The target is a bacterial SRPBCC domain-containing protein.

Target sequence: MSGNVKQPGDVKQVYRITINAPIQRVWDALTRTGEPLPFFFGSVMHTTTLGPGAPIRMRTPDGKFTGVVGDVLEFDPPRRFSHTFKFTSLDDPACKVTYELAEVGGAVQFTLTSEQITAGSKSEKYMKQGSEFIGSTLKALCETGRPTLKQRLMLAMMAATAFTSPKRSRSEHWPLNGRIS

Starting binder sequence: MFFYDDDDDNDENSKKAKAFYRLFLSAVDHVEAGNSADDFSFDPDDLLGTDDSLENLPKEAKEKIDSLSEEQLEKLLDLFAKHGDELKELFEAL

Structure prediction before any mutation:
Amino acid sequence: MSGNVKQPGDVKQVYRITINAPIQRVWDALTRTGEPLPFFFGSVMHTTTLGPGAPIRMRTPDGKFTGVVGDVLEFDPPRRFSHTFKFTSLDDPACKVTYELAEVGGAVQFTLTSEQITAGSKSEKYMKQGSEFIGSTLKALCETGRPTLKQRLMLAMMAATAFTSPKRSRSEHWPLNGRIS
Amino acid sequence: MFFYDDDDDNDENSKKAKAFYRLFLSAVDHVEAGNSADDFSFDPDDLLGTDDSLENLPKEAKEKIDSLSEEQLEKLLDLFAKHGDELKELFEAL
């Protein structure tokens, strides 16, 4: 009885930003695989064909570390993409993220909803800060073709310190065909 | 978002990460003082051997980035670009 795994969290965070770019440009940037994603902290999305049930493994460009793992829940181009989201460095249970794109007045409203977050956890802090970086960097990328100066500096620092990642985050522990829990 | 492991096996990697953050903070001080990126220098030995927590250094670095003007951020990026090969050799040697 007492050996049960952690309960799913019930905290929800919503981040929203307007991106002055065509919806397909935003969608293509959001869902690109096989190359570094500036808005996803410089990681590469390793997956199969994106669709419900497909694995997601967000890895450093050299492939050595996997920081985030999940499985696709919904994939409805060009408007909606959701997946589970677990930090491999933490014991916190997986949460859920949903990206939504809506055309509003000739621009795109990007909404990132993060839910099932454990209150008071490191995941709660990281998801909040992470959502702000994802949204603002995706905006800069789609509108100007590149991240802002602050974003590029943050990405350089993260790349320079990637080698400090814990052993549990080594990609050999997180293969595409492996279970997350 | 940052992966920090307090296992003993990461002790050498923790020293490298701390050295990187100390270098970053030194570069920020250099730029805040109004100095040229070309004039930046550092002593590799000064980057080692402190007791600072790795958790505190990333927080301090983020706060500094948030406080810099656009001109200062451009100088900082230029500084790291100009010293890139030197920095790469330093951290590979640590």
């Amino acid at each position: 009885m007492s050996g049960n795994v952690k309960q799913p969290g019930d905290v929800k965070q919503v981040y929203r930003i307007t991106i002055n770019a065509p919806i397909q440009r935003v969608w293509d940037a959001l869902t690109r695989t096989g190359e570094p994603l500036p808005f996803f902290f410089g990681s590469v999305m390793h997956t199969t064909t994106l669709g419900p049930g497909a694995p997601i493994r967000m890895r450093t460009p050299d492939g050595k570390f996997t920081g985030v793992v999940g499985d696709v829940l919904e994939f409805d181009p060009p408007r909606r993409f959701s997946h589970t989201f677990k930090f491999t460095s933490l014991d916190d249970p997986a949460c859920k993220v949903t990206y939504e794109l809506a055309e509003v007045g000739g621009a795109v409203q990007f909404t990132l909803t993060s839910e099932q977050i454990t209150a008071g956890s490191k995941s709660e802090k990281y998801m909040k800060q992470g959502s702000e970086f994802i949204g603002s960097t995706l905006k800069a990328l789609c509108e100007t073709g590149r991240p802002t100066l602050k974003q590029r500096l943050m990405l350089a620092m993260m790349a320079a310190t990637a080698f400090t990642s814990p052993k549990r985050s080594r990609s050999e522990h997180w293969p595409l065909n492996g279970r997350i829990s | 978002m940052f992966f920090y492991d307090d296992d003993d096996d990461n002790d050498e990697n923790s020293k490298k990460a701390k050295a990187f953050y100390r270098l970053f903070l030194s570069a920020v001080d250099h730029v805040e003082a109004g100095n040229s990126a070309d004039d930046f220098s550092f002593d590799p030995d000064d980057l080692l051997g402190t007791d600072d927590s790795l958790e505190n250094l990333p927080k301090e670095a983020k706060e500094k980035i948030d406080s810099l003007s656009e001109e200062q951020l451009e100088k900082l990026l230029d500084l790291f670009a100009k010293h890139g090969d030197e920095l790469k050799e330093l951290f590979e040697a640590l």

All structures here are predictions, and every effect on binding comes from a computed score rather than an experiment.

## Design 1: positions 66 and 74

With the starting binder as the template, what does D66->Q/E74->S do? It scores below the template. The substitutions remove negative charge from helices 3 and 4, but neither binder has a reliable predicted placement on the target, so contacts cannot explain the drop.

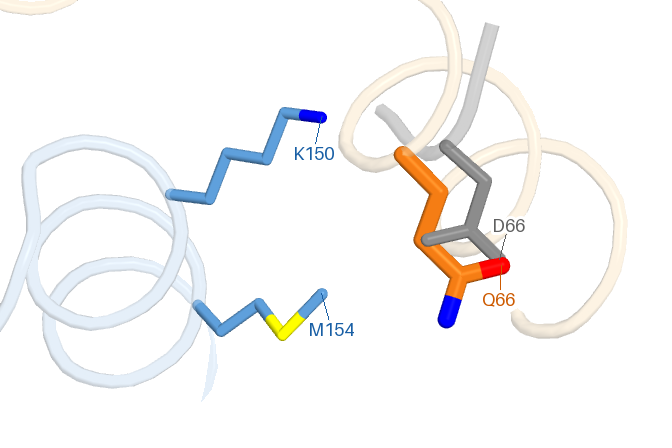
D66->Q near target K150 and M154, with the old side chain gray, the new one orange and target residues blue. The close-ups each come from a single predicted structure, whose polar contacts are dashed; the text goes by what most predictions agree on, which may be fewer bonds.

## Design 2: positions 9 and 24

How does D9->N/F24->D fare? This pair also scores below the template. Binder position 9, in a loop, loses its charge, while helix 1 trades an aromatic ring for a carboxylate. Aspartate suits helices poorly and might disturb the fold, though the docking remains too uncertain to tell.

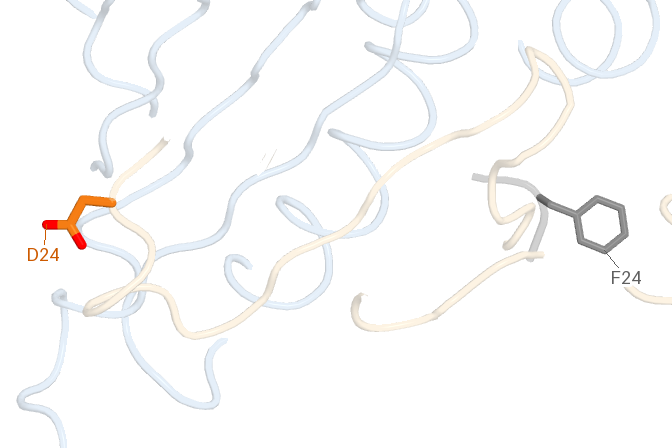
F24->D, with the old binder overlaid on the new pose and no target residue near enough to draw.

## Design 3: positions 4 and 55

What follows from Y4->V/E55->Y? The score stays about level. One binder loop gives up a tyrosine and another acquires one, with no settled binding mode before or after. The starting sequence remains the template.

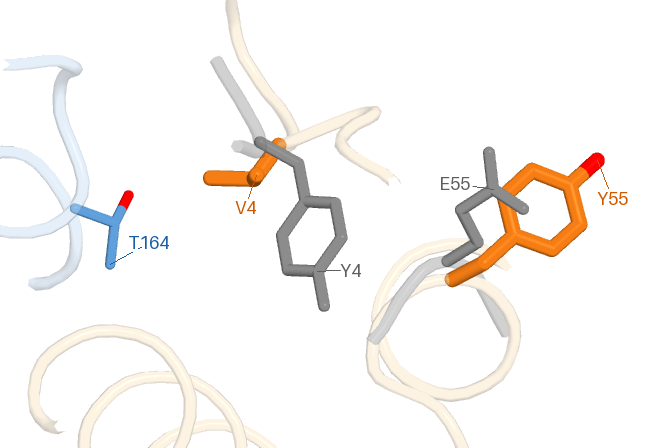
Y4->V/E55->Y with target T164, the old binder overlaid on the new pose.

## Design 4: positions 2 and 21

Does F2->W/Y21->N move the score? Hardly at all. The binder's N-terminal loop gets a larger ring, and helix 1 swaps a ring for a small amide. The model still cannot place the binder with confidence.

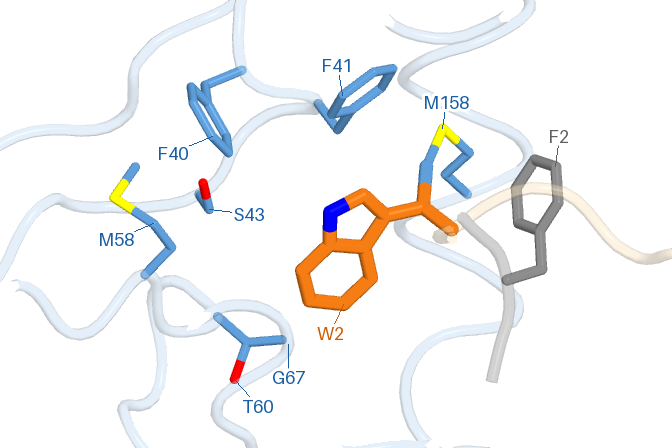
F2->W among target residues including F40, F41, M58 and M158.

## Design 5: positions 4 and 13

Where does Y4->D/N13->A land? Roughly even with the template. Contacts can now be read: binder A13, in helix 1, rests against target T164, a reasonable partner for a methyl group, while loop residue D4 finds no lasting partner. With no gain in score, neither substitution is kept.

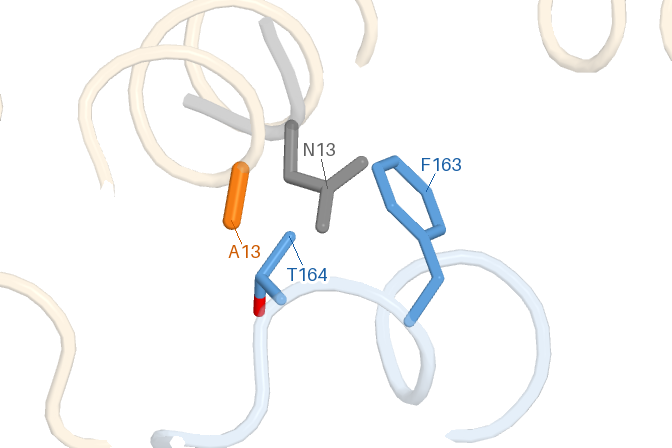
N13->A beside target F163 and T164.

## Design 6: positions 9 and 65

What is the effect of D9->E/I65->T? The design scores much as the template does. Binder E9, a longer acid in the loop, lies against target K167. In helix 3, the smaller and more polar T65 only grazes target L153. The template offers no dependable contacts for comparison, and it stays in place.

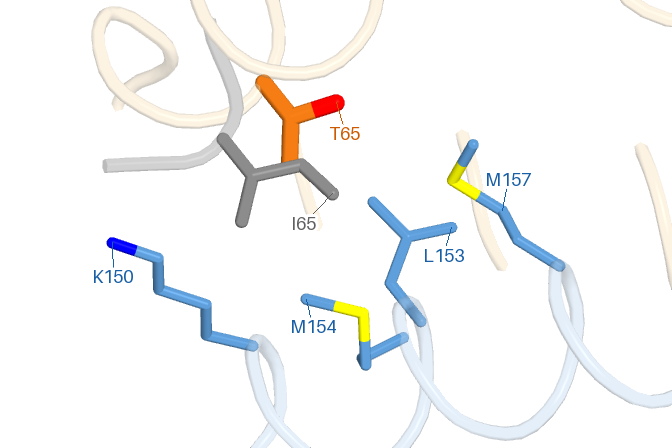
I65->T with target K150, L153, M154 and M157.

## Design 7: positions 5 and 76

How does D5->W/L76->F compare? It falls below the template. Large rings replace an acid in the binder's N-terminal loop and a leucine in helix 4. The added hydrophobic surface yields no trustworthy pose, and the loss cannot be assigned to either substitution.

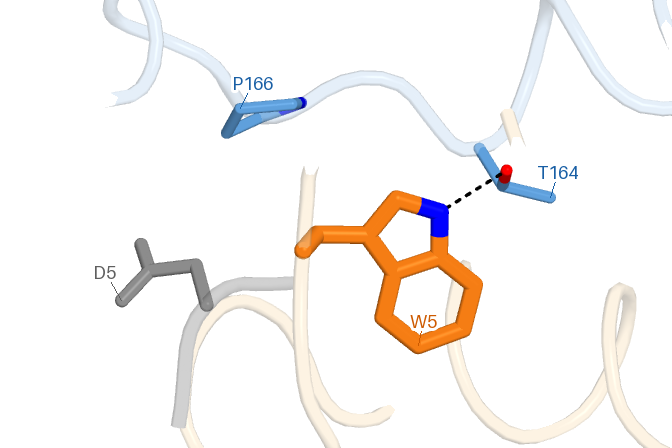
D5->W near target T164 and P166, the old binder overlaid on the new pose.

## Design 8: positions 3 and 16

What comes of F3->M/K16->S? The score is essentially unchanged. The binder's flexible M3, in the loop, sits against target T161, and the shortened S16, in helix 1, meets target F163. The binder now has a definable position, but that alone brings no advantage, and the pair is dropped.

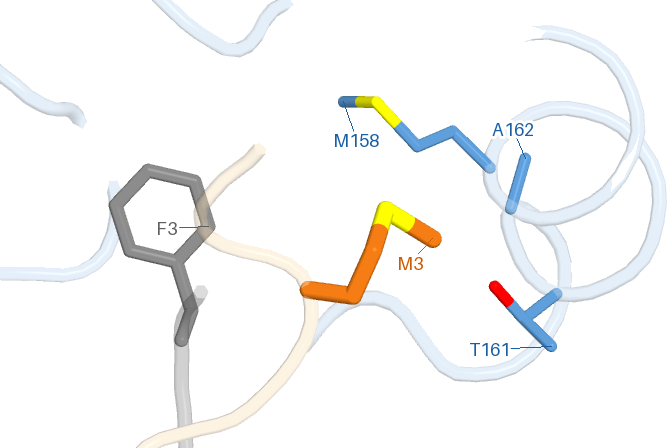
F3->M with target M158, T161 and A162, the old binder overlaid on the new pose.

## Design 9: positions 2 and 68

And F2->I/L68->D? This design scores below the template. Binder position 2 stays hydrophobic but loses its ring, and the loop after helix 3 exchanges a leucine for a charge. Both poses are uncertain, leaving the cause open.

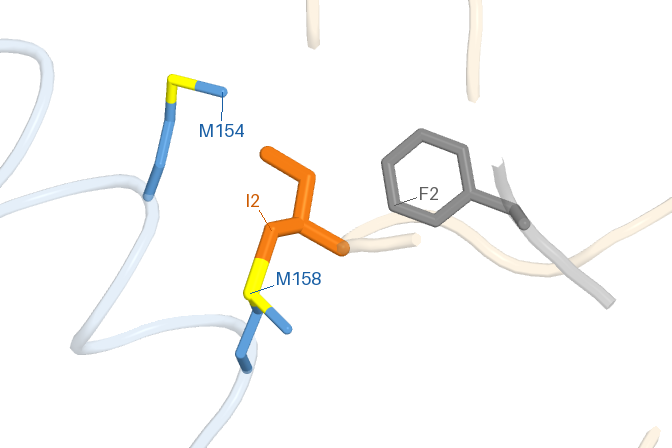
F2->I near target M154 and M158, the old binder overlaid on the new pose.

## Design 10: positions 1 and 76

What happens with M1->W/L76->V? The result is close to a tie. The binder's first residue grows bulkier and a helix 4 side chain shrinks, but no convincing interface emerges. The template is still the starting sequence.

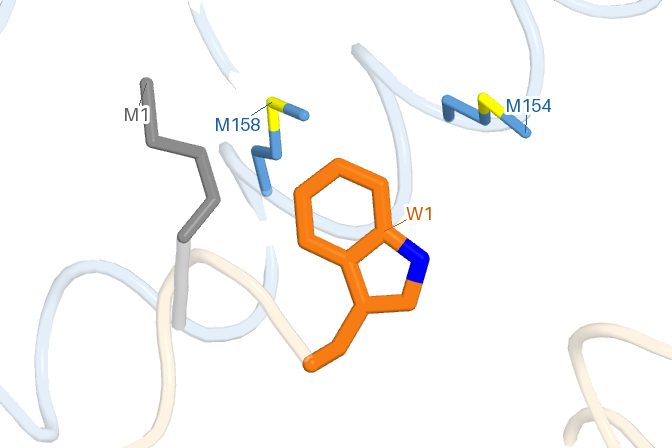
M1->W near target M154 and M158, the old binder overlaid on the new pose.

## Design 11: positions 1 and 68

How does M1->L/L68->A perform? It scores above the template and replaces it. The binder now takes a defined position in which two loop residues make light contact: L1 brushes target M158, and A68 brushes target K150.

Such slight contacts hardly explain the gain. One inference is that the substitutions help other residues settle, since binder F2, F3, Y4, I65, L77 and F91 all lie against the target in this model. Neither substitution is tested alone, so the credit belongs to the pair.

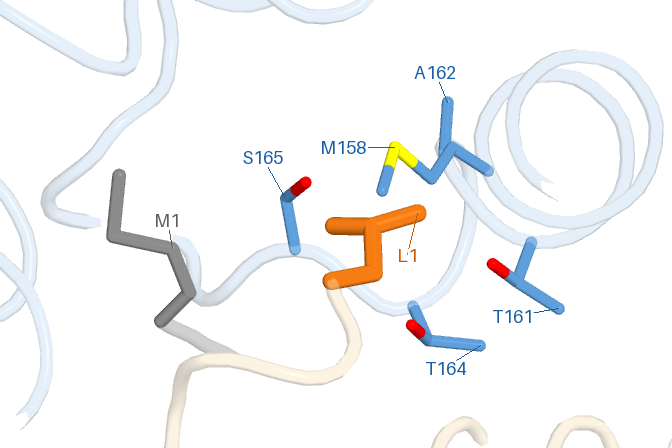
M1->L with target M158, T161, A162, T164 and S165, the old binder overlaid on the new pose.

## Design 12: positions 2 and 3

On the new template, what does F2->M/F3->M do? It scores about the same. In the template's N-terminal loop, F2 lies against target M154 and M158, while F3 meets target F41 and Y126 and hydrogen-bonds to Y126 through its backbone.

After substitution, M2 only skims target Y126 and Q129, and M3 has no persistent contact. The level score is not explained by these losses, and suggests that the two rings are dispensable in this template. The phenylalanines are nonetheless carried forward.

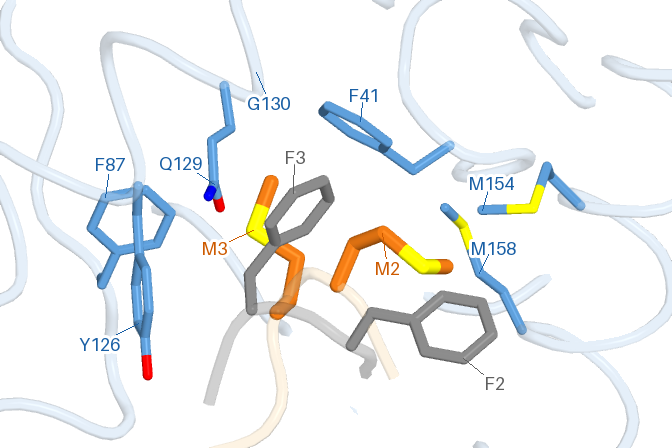
F2->M/F3->M among target residues including F41, Y126, Q129, M154 and M158.

## Design 13: positions 4 and 77

What about Y4->F/L77->Y? The score drops below the template's, and the pose becomes unreliable. In the template, loop residue Y4 touches target S89, Y126, S165 and P166 and hydrogen-bonds to the backbone of target T164. Binder L77, in helix 4, rests on target R152 and L153.

Phenylalanine lacks the hydroxyl that probably makes that bond, and tyrosine may be too bulky at position 77. Either could matter, though replacing Y4 in designs 3 and 5, on a template without a settled pose, shows no net cost.

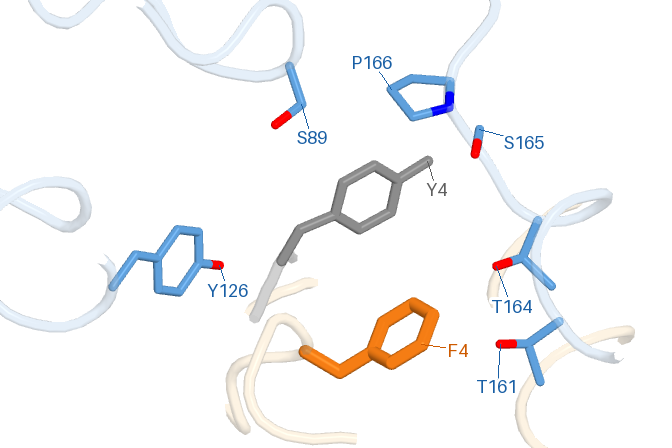
Y4->F with target S89, Y126, T161, T164, S165 and P166.

## Design 14: positions 77 and 91

Where does L77->W/F91->Y stand? Below the template, again without a dependable pose. Both binder sites are in helix 4: in the template, L77 meets target R152 and L153, and F91 meets target F163.

Both designs with a ring at position 77 lose ground, which suggests that leucine fits this spot better. Each carries a second substitution, however, and here the hydroxyl added to a nonpolar contact at position 91 could also be responsible.

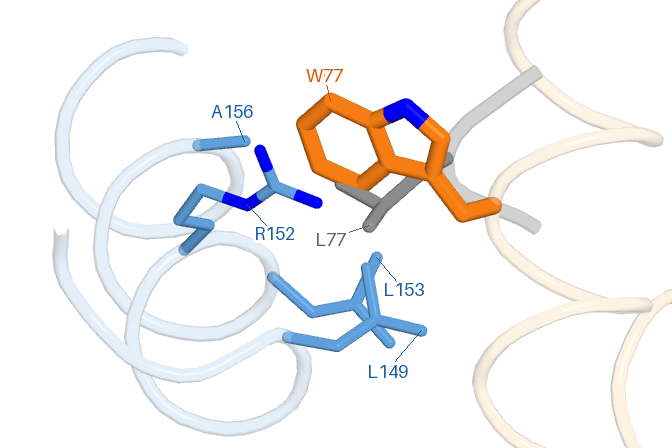
L77->W beside target L149, R152, L153 and A156.

## Design 15: positions 65 and 67

What does I65->F/S67->E bring? It scores far above the template, and both substitutions are kept. In binder helix 3, I65 contacts target K150, L153 and M154; F65 retains these and also reaches M157. Position 67, in the same helix, has no stable target contact as serine or glutamate.

The pose also shifts. Binder F80 gains target L153 and M157, and binder L87 gains A160. Meanwhile, binder F2 leaves target M158, K16 leaves F163, and F20 leaves A160.

A broad ring plausibly covers this leucine- and methionine-rich surface better than isoleucine does, consistent with the faint contact of T65 in design 6. That remains an inference, since E67 could contribute through helix stability or charge.

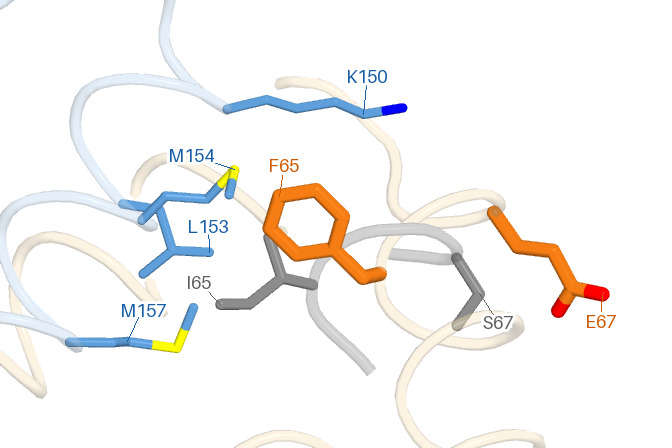
I65->F/S67->E with target K150, L153, M154 and M157.

## What the predictions favor

The best design overall is design 15, M1->L/I65->F/S67->E/L68->A, which scores far above the start and has a confidently predicted interface.

Final binder sequence: LFFYDDDDDNDENSKKAKAFYRLFLSAVDHVEAGNSADDFSFDPDDLLGTDDSLENLPKEAKEKFDEASEEQLEKLLDLFAKHGDELKELFEAL

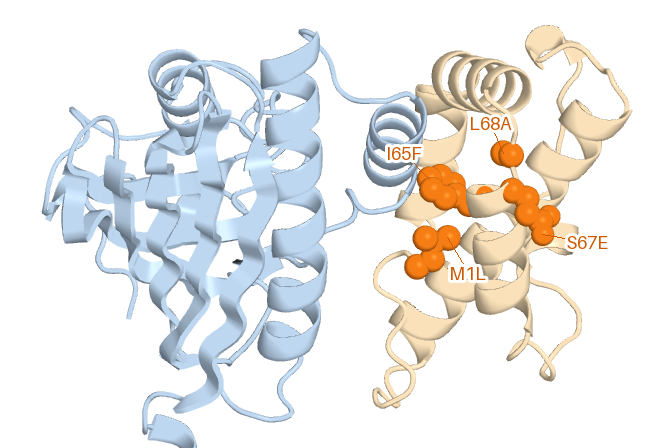
The final complex, with the target pale blue, the binder pale orange and side chains that differ from the start as orange spheres.

The predictions chiefly favor hydrophobic cover for the target's helical stretch from L149 to T161. Binder F65 and F80 share target L153 and M157, and binder F2, F20 and F24 also converge on M157. Leucines extend the patch: binder L73 meets target L149 and K150, L76 meets L153, L77 meets R152, and L87 meets A160. Binder F91 joins F20 on target T161, while F3 touches Y126 and M158.

Polar residues complete the modelled interface. Binder D5 and D6 form salt bridges with target K125, the backbone of binder D66 hydrogen-bonds to target K150, and binder E70 and E74 lie against target L149.

For predicted binding, the preferred pattern is an aromatic ring at binder position 65, leucine at 77, nonpolar neighbors around them and acids facing target K125, together with the retained L1, E67 and A68. The choices to avoid are large rings at 77 and, more tentatively, aspartate at 24 or 68 and the D5->W/L76->F and D66->Q/E74->S pairs. Every substitution is tested alongside another, so each single-position preference is provisional.